# Mutations in a minibinder against phosphoheptose isomerase

The target is phosphoheptose isomerase: MLTKEEIAKEVAQSLEEKGLTIVDKDFERPWGGFYRIADSDLPKFLDIYYQGVELPEYARTMNASPKILVVEPWKRLSWQVHERRSEVWRVVRGPIAVYQSPTDEQPEDPKSYIKDEVVTLPQGTRHRLVGEDDWGVVAEIWVHTDPSNPSNEDDIRRIQDDFGR

The starting binder, and first template, is: HKRRATEEDLRRIREYLERLKRSLRELLKYARRRGDKTYDLDSLAFALKLIMNKLRKRFPEVEEEDLRREFEERFGDVVEDFIRENQ

Predicted starting complex, target first:
Amino acid sequence: MLTKEEIAKEVAQSLEEKGLTIVDKDFERPWGGFYRIADSDLPKFLDIYYQGVELPEYARTMNASPKILVVEPWKRLSWQVHERRSEVWRVVRGPIAVYQSPTDEQPEDPKSYIKDEVVTLPQGTRHRLVGEDDWGVVAEIWVHTDPSNPSNEDDIRRIQDDFGR
Amino acid sequence: HKRRATEEDLRRIREYLERLKRSLRELLKYARRRGDKTYDLDSLAFALKLIMNKLRKRFPEVEEEDLRREFEERFGDVVEDFIRENQ
Repeated sequence: MLTKEEIAKEVAQSLEEKGLTIVDKDFERPWGGFYRIADSDLPKFLDIYYQGVELPEYARTMNASPKILVVEPWKRLSWQVHERRSEVWRVVRGPIAVYQSPTDEQPEDPKSYIKDEVVTLPQGTRHRLVGEDDWGVVAEIWVHTDPSNPSNEDDIRRIQDDFGR
Repeated sequence: HKRRATEEDLRRIREYLERLKRSLRELLKYARRRGDKTYDLDSLAFALKLIMNKLRKRFPEVEEEDLRREFEERFGDVVEDFIRENQ
């Protein structure tokens, strides 16, 4: 099993080899970490990670910000919701699991997803990414609901969090 | 519509569970080496619940009793070992 440092390095190298510009990162998260990709690279990001994917209608505006999530085995992000964005995920390295619900009540069990599968999360959908038996890597686009007031890392309501945040 | 596990089913179930058990053991070893307290007893219980759910989905035609028996035989010691090692 790779260390956190090793998987973070492999993902960063892959992004750079593909010509994608990393503009932010945080691997001090207790569940893993992320890389944010330059918004100007969105067309290239979609060509690489969303090739052949029919994007949902809410993503047709292409007013979106690309991100890569890395989740540690058997850990979970917060059970969360966002006010100013929808999301579309594609599994780059699986398996991973996802809780989702239209309400604050978390379902009993998450659904497992494997490499290349897509998760659609329209605005208001509560969701939680879960690592399974190895490091998970997920491509994500934040589809902003208002281009004049885009979503950001502070646009989050954490309904439940294993890490006290 | 579920059936009792055949010998071939049992072989596949056991191989699958050994792979997941190995993954979980390696993770717990890695967490101990780096002093990561976020892998506590609650996290272990969560992982075991997920493993049982994965088992059900992987072998949907096999009776729950057979799956549970195989799971308990292979993971029964994991909780005890974790508690002992983290006292």

All structures and binding outcomes here come from computational prediction, not from measurement.

## L24V

Binder L24, in helix 1, only grazes target W74. What does a smaller valine do there?

The modelled interaction stays about the same, and the template is kept. V24 packs against target W74, as do binder L28, Y39 and L44, but polar links to target D133 and K4 disappear. The gains and losses may cancel.

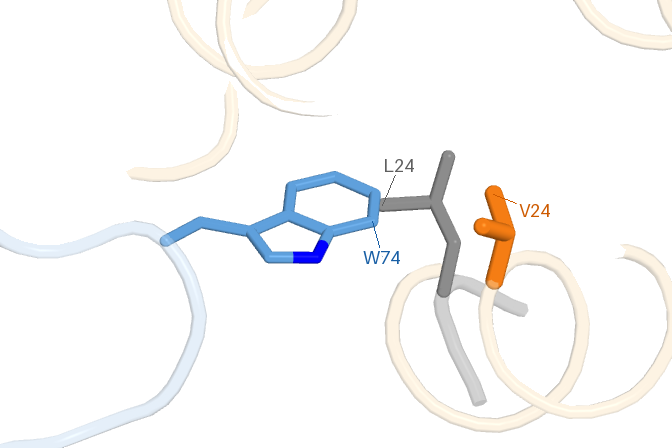
L24V beside target W74, with the old side chain gray, the new one orange and the target blue. Here and below, any dashes link polar atoms that lie close in one sampled model; only those that persist from model to model count as bonds in the text.

## F46Y and K49R

In helix 2, binder F46 rests on target R76 and V130, while binder K49 forms a salt bridge and a backbone hydrogen bond with target E108. What follows when they become tyrosine and arginine?

The modelled interaction gets much weaker. The variant has no reliable predicted placement, so its contacts cannot explain the loss, and neither mutation can be singled out.

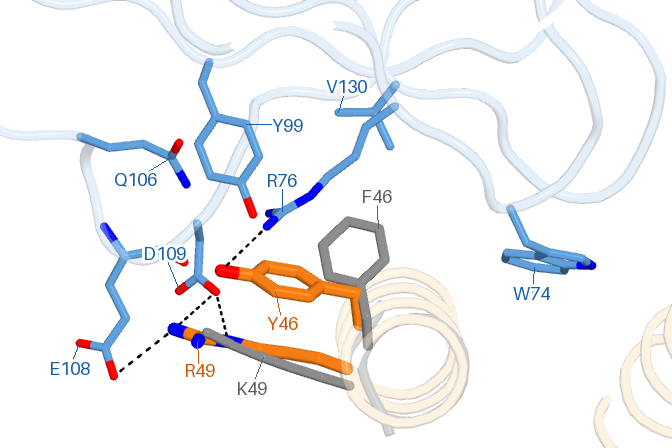
F46Y and K49R, with target residues including R76, Y99, E108 and V130.

## D36A

Binder D36, in a loop, forms a salt bridge with target K75 but lies near the like-charged target E72. How does alanine fare?

It weakens the modelled interaction. A36 makes no lasting target contact, and packing on target M1 and F163 is lost elsewhere. The salt bridge is probably worth more than the repulsion costs.

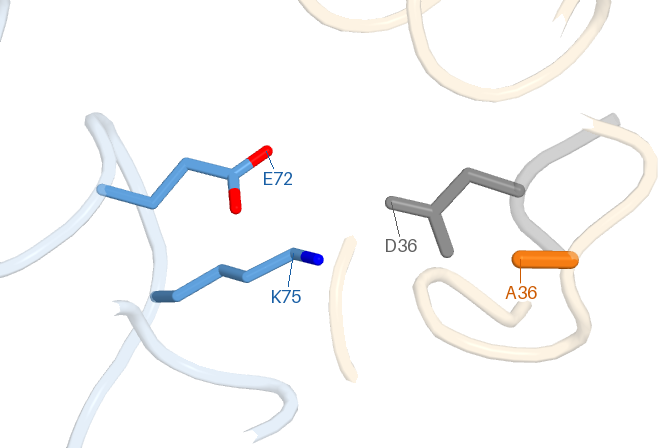
D36A with target E72 and K75.

## K57E

Binder K57, in helix 2, hydrogen-bonds to the backbone of target P110. What does reversing its charge do?

The modelled interaction gets stronger, and K57E enters the template. E57 packs against target K111 and S112 and hydrogen-bonds to both the backbone and side chain of S112. Nearby, binder R56 gains a salt bridge with target D109. Glutamate can accept hydrogen bonds where lysine's side chain only donates them, which may suit this target strand.

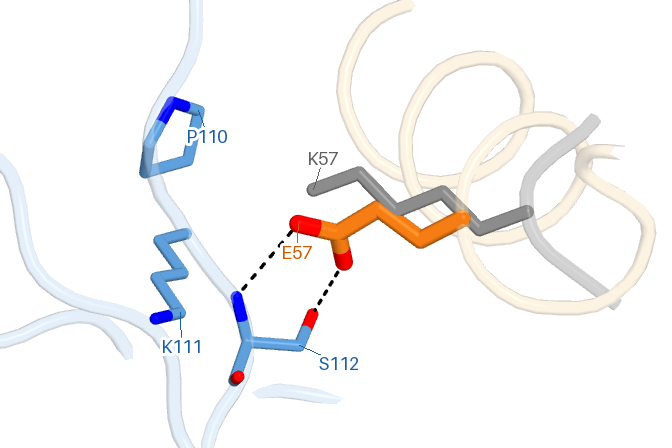
K57E with target P110, K111 and S112.

## A47F

Binder A47, in helix 2, sits against target W74. What happens with phenylalanine in its place?

A much weaker modelled interaction results. F47 still meets target W74, but farther along the helix binder R56 loses its salt bridge with target D109, and binder N53 its bond to target P110. The ring may be too large, nudging the helix out of position.

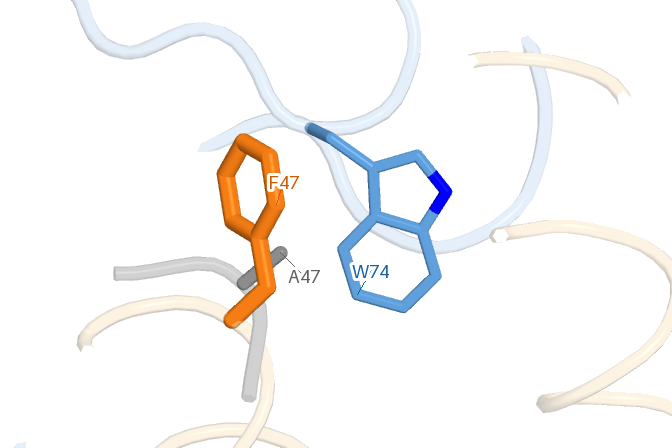
A47F with target W74.

## Y30A and L50W

Binder Y30, in helix 1, packs against target T3, and binder L50, in helix 2, against target W74 and P110. What if they become alanine and tryptophan?

Together they make the modelled interaction far weaker. A30 loses steady contact, while W50 lies against target W74, E132 and D133 and hydrogen-bonds to E132. Binder N53 loses its hold on target D109 and P110. Lost tyrosine packing, crowding by tryptophan, or both could be responsible.

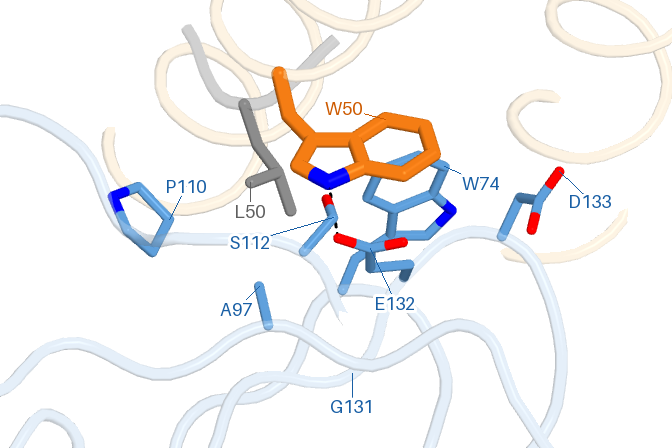
L50W, with target residues including W74, P110, E132 and D133.

## A47L

The methyl group of binder A47 touches target W74. How does leucine compare?

The modelled interaction weakens sharply, and no dependable bound arrangement emerges. Taken with A47F, this suggests that the space beside target W74 is too tight for a bulky hydrophobic group, aromatic or not.

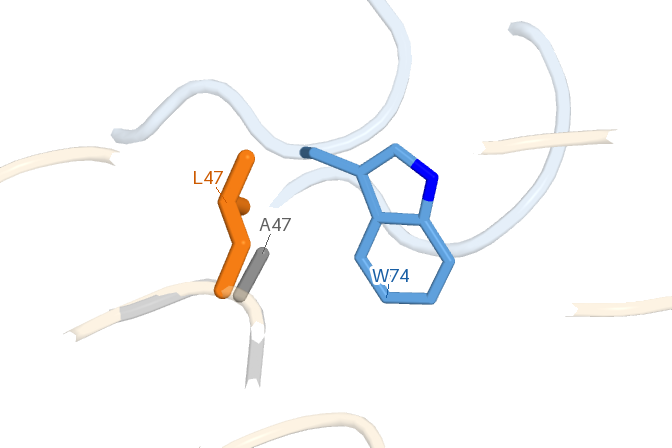
A47L with target W74.

## F46Q and K54H

In the template's helix 2, F46 lies against target R76, Y99 and V130, and K54 packs and forms a salt bridge with target E132. What do glutamine and histidine bring?

This variant's modelled interaction is much weaker, and its position on the target is uncertain. Glutamine lacks the aromatic face and histidine is mostly uncharged, so either could remove something useful, but their effects cannot be separated.

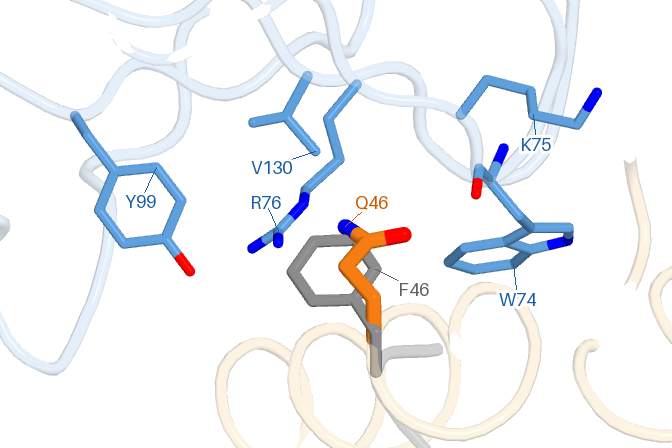
F46Q with target W74, K75, R76, Y99 and V130.

## F71Q

Binder F71, in helix 3, has no consistent contact with the target. What is the effect of glutamine here?

The modelled interaction gets much stronger, so F71Q joins K57E in the template. Q71 makes no steady contact either. In helix 1, however, binder S23 gains a hydrogen bond to target W74, binder Y30 bonds to the backbone of target K4, and binder L27 reaches target E72. The helices may settle differently, though no direct contact explains the gain.

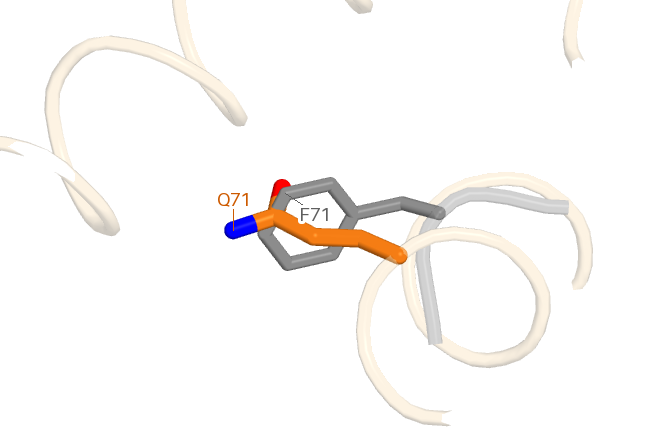
F71Q, with no target residue near enough to draw.

## L24D

Binder L24 now packs against target W74. What happens when it becomes aspartate?

The result is a far weaker modelled interaction, with no trustworthy placement of the binder. Burying a charge against a tryptophan is generally costly, which could explain why aspartate is disfavored where nonpolar valine is tolerated.

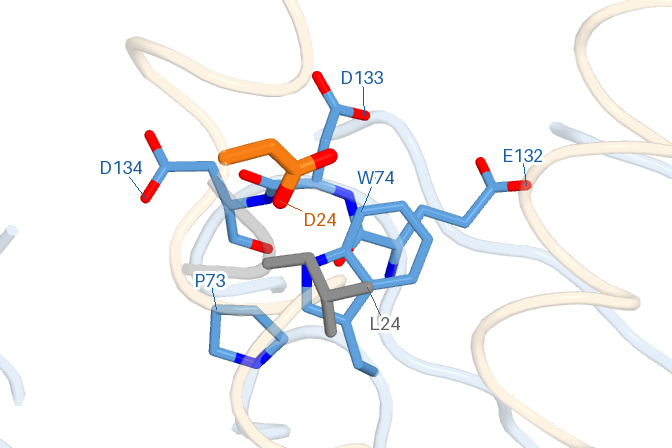
L24D laid onto the template's pose, with target P73, W74, E132, D133 and D134.

## F46Y

Binder F46 contacts target R76, Y99 and V130. What does tyrosine do as the only mutation?

The added hydroxyl is enough to weaken the modelled interaction greatly. Y46 keeps target R76 and Y99 but loses V130. A polar tip may fit poorly on this patch, although the contact changes look modest for so large a drop.

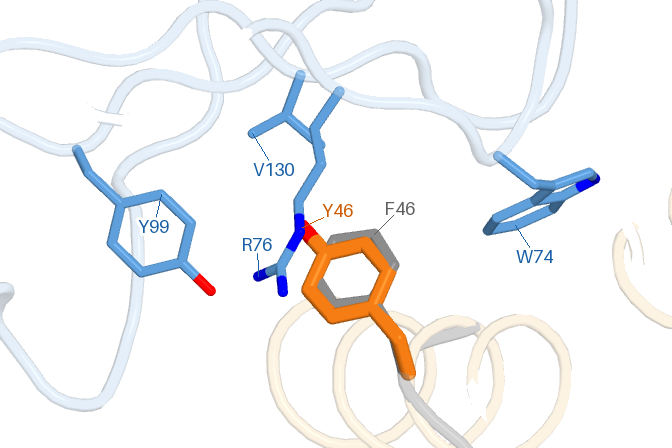
F46Y with target W74, R76, Y99 and V130.

## L27D and R34H

In helix 1, binder L27 packs against target M1, E72, P73 and W74, while binder R34 forms a salt bridge with target E72 near the positive target K75. How do aspartate at 27 and histidine at 34 fare?

The modelled interaction gets weaker. D27 still touches target W74 but brings its negative charge close to E72, and H34 has no stable target contact. Repulsion, reduced packing and the missing salt bridge may all contribute.

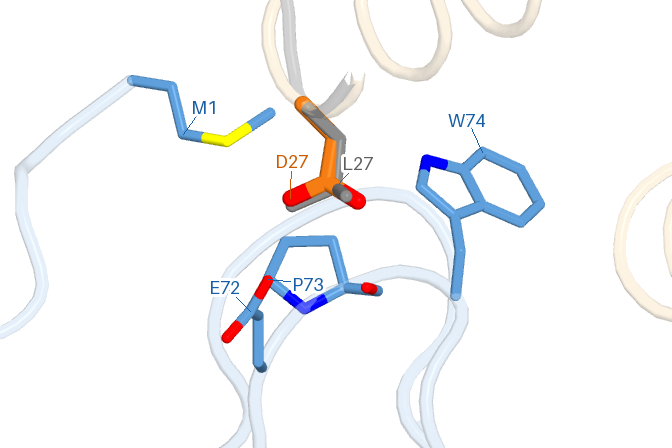
L27D with target M1, E72, P73 and W74.

## L24M

Binder L24 leans on target W74. What changes with the longer, more flexible methionine?

The modelled interaction comes out weaker. M24 still contacts target W74, but binder S23 loses its hydrogen bonds to target W74 and D133, and binder L20 comes away from D133. With valine tolerated and aspartate disfavored, this position seems to prefer a compact nonpolar side chain.

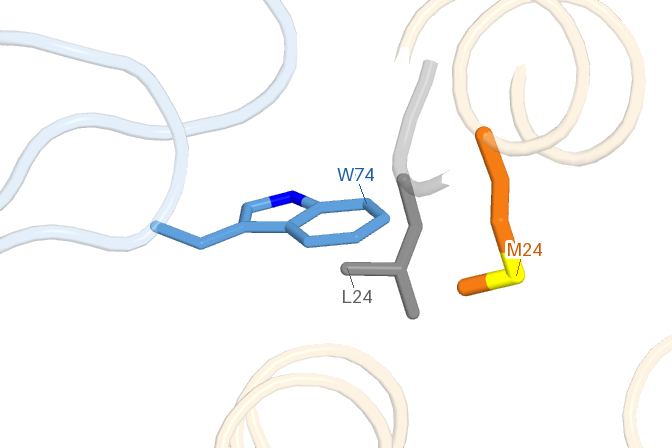
L24M with target W74.

## K29E and N53W

Binder K29, in helix 1, makes no steady target contact. Binder N53, in helix 2, touches target D109 and hydrogen-bonds to the backbone of target P110. What follows from glutamate at 29 and tryptophan at 53?

The pair strengthens the modelled interaction, and both mutations enter the template. W53 spreads across target A97, D109, P110, K111, S112 and E132, while E29 stays out of steady contact. The broad ring is a plausible cause, but neither mutation is tested alone.

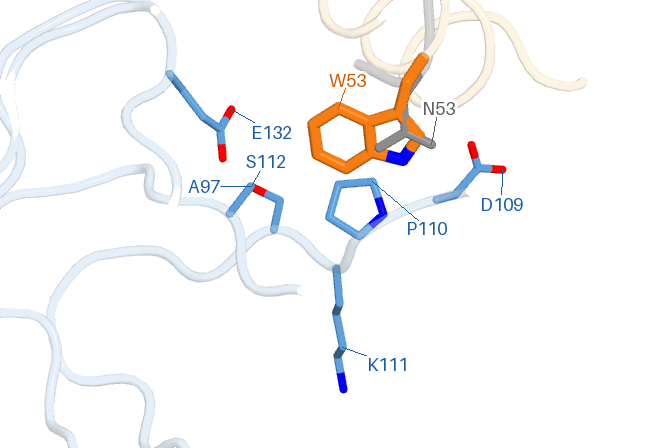
N53W with target A97, D109, P110, K111, S112 and E132.

## A47R

Binder A47 still rests on target W74. How does a long, charged arginine behave there?

The modelled interaction is weaker than the template's. R47 packs against target W74 and hydrogen-bonds to its backbone, but binder E26 loses its contacts with target M1. Arginine's flexibility and new bond may soften the cost of its size, since the drop is smaller than with leucine or phenylalanine.

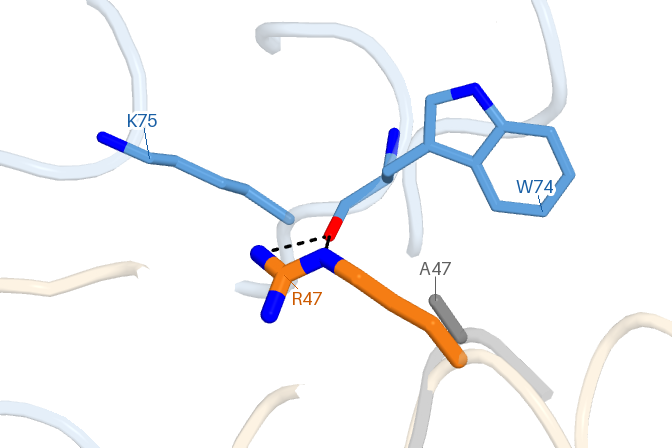
A47R with target W74 and K75.

## L20W and K49R

Binder L20, in helix 1, lies against target W74 and D133, and binder K49 forms a salt bridge with target E108. What if they become tryptophan and arginine?

The modelled interaction gets much weaker. W20 keeps the same partners, but R49 loses the salt bridge and sits near the positive target R76. Binder S23 also loses contacts with target W74 and D133. Crowding, charge repulsion or both may be at work.

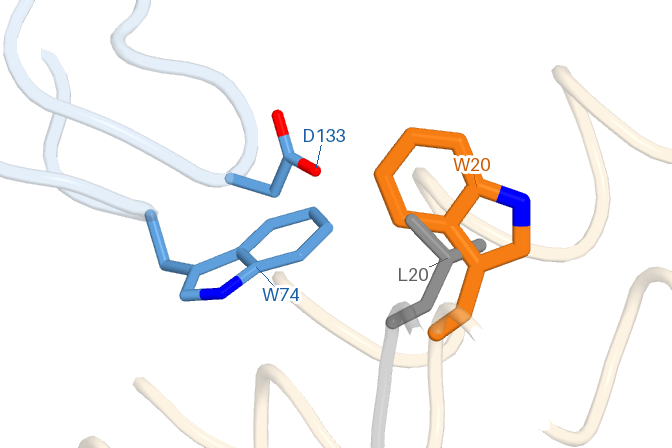
L20W with target W74 and D133.

## The resulting design

The best design carries K29E, N53W, K57E and F71Q, and its modelled interaction is much stronger than the starting binder's.

Its sequence is: HKRRATEEDLRRIREYLERLKRSLRELLEYARRRGDKTYDLDSLAFALKLIMWKLRERFPEVEEEDLRREQEERFGDVVEDFIRENQ

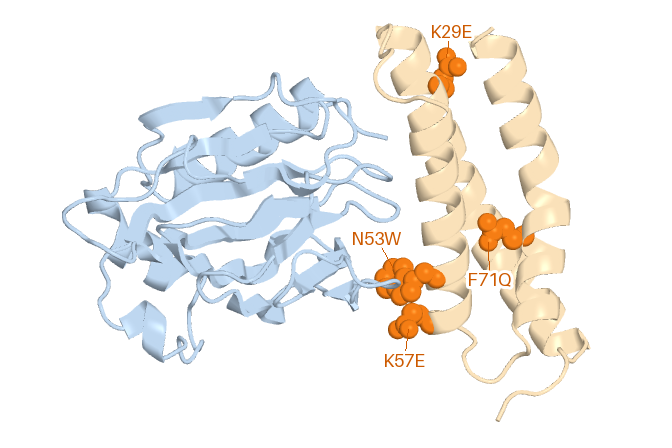
The whole complex, with the target pale blue, the binder pale orange and the side chains that differ from the start as orange spheres.

## What this target wants from a binder

The predictions favor a close-fitting nonpolar surface around target W74, built from binder L20, L24, L27, A47, L50 and I51, with hydrogen bonds from binder S23 and Y39. Position 47 does best as alanine, and position 24 as leucine or valine. Beside target R76 and V130, binder position 46 prefers phenylalanine even to tyrosine.

Around this core, the favored design pairs opposite charges: binder R34, D36, K49, K54 and R56 meet target E72, K75, E108, E132 and D109, respectively. The predictions also favor glutamate at binder position 57, although its contacts do not persist in the final model, and a broad tryptophan at 53, tested only alongside E29. Glutamine at 71 is favored without steadily touching the target.

They argue against bulk at binder position 47, aspartate or methionine at 24, a hydroxyl at 46, and removing the charge at 36.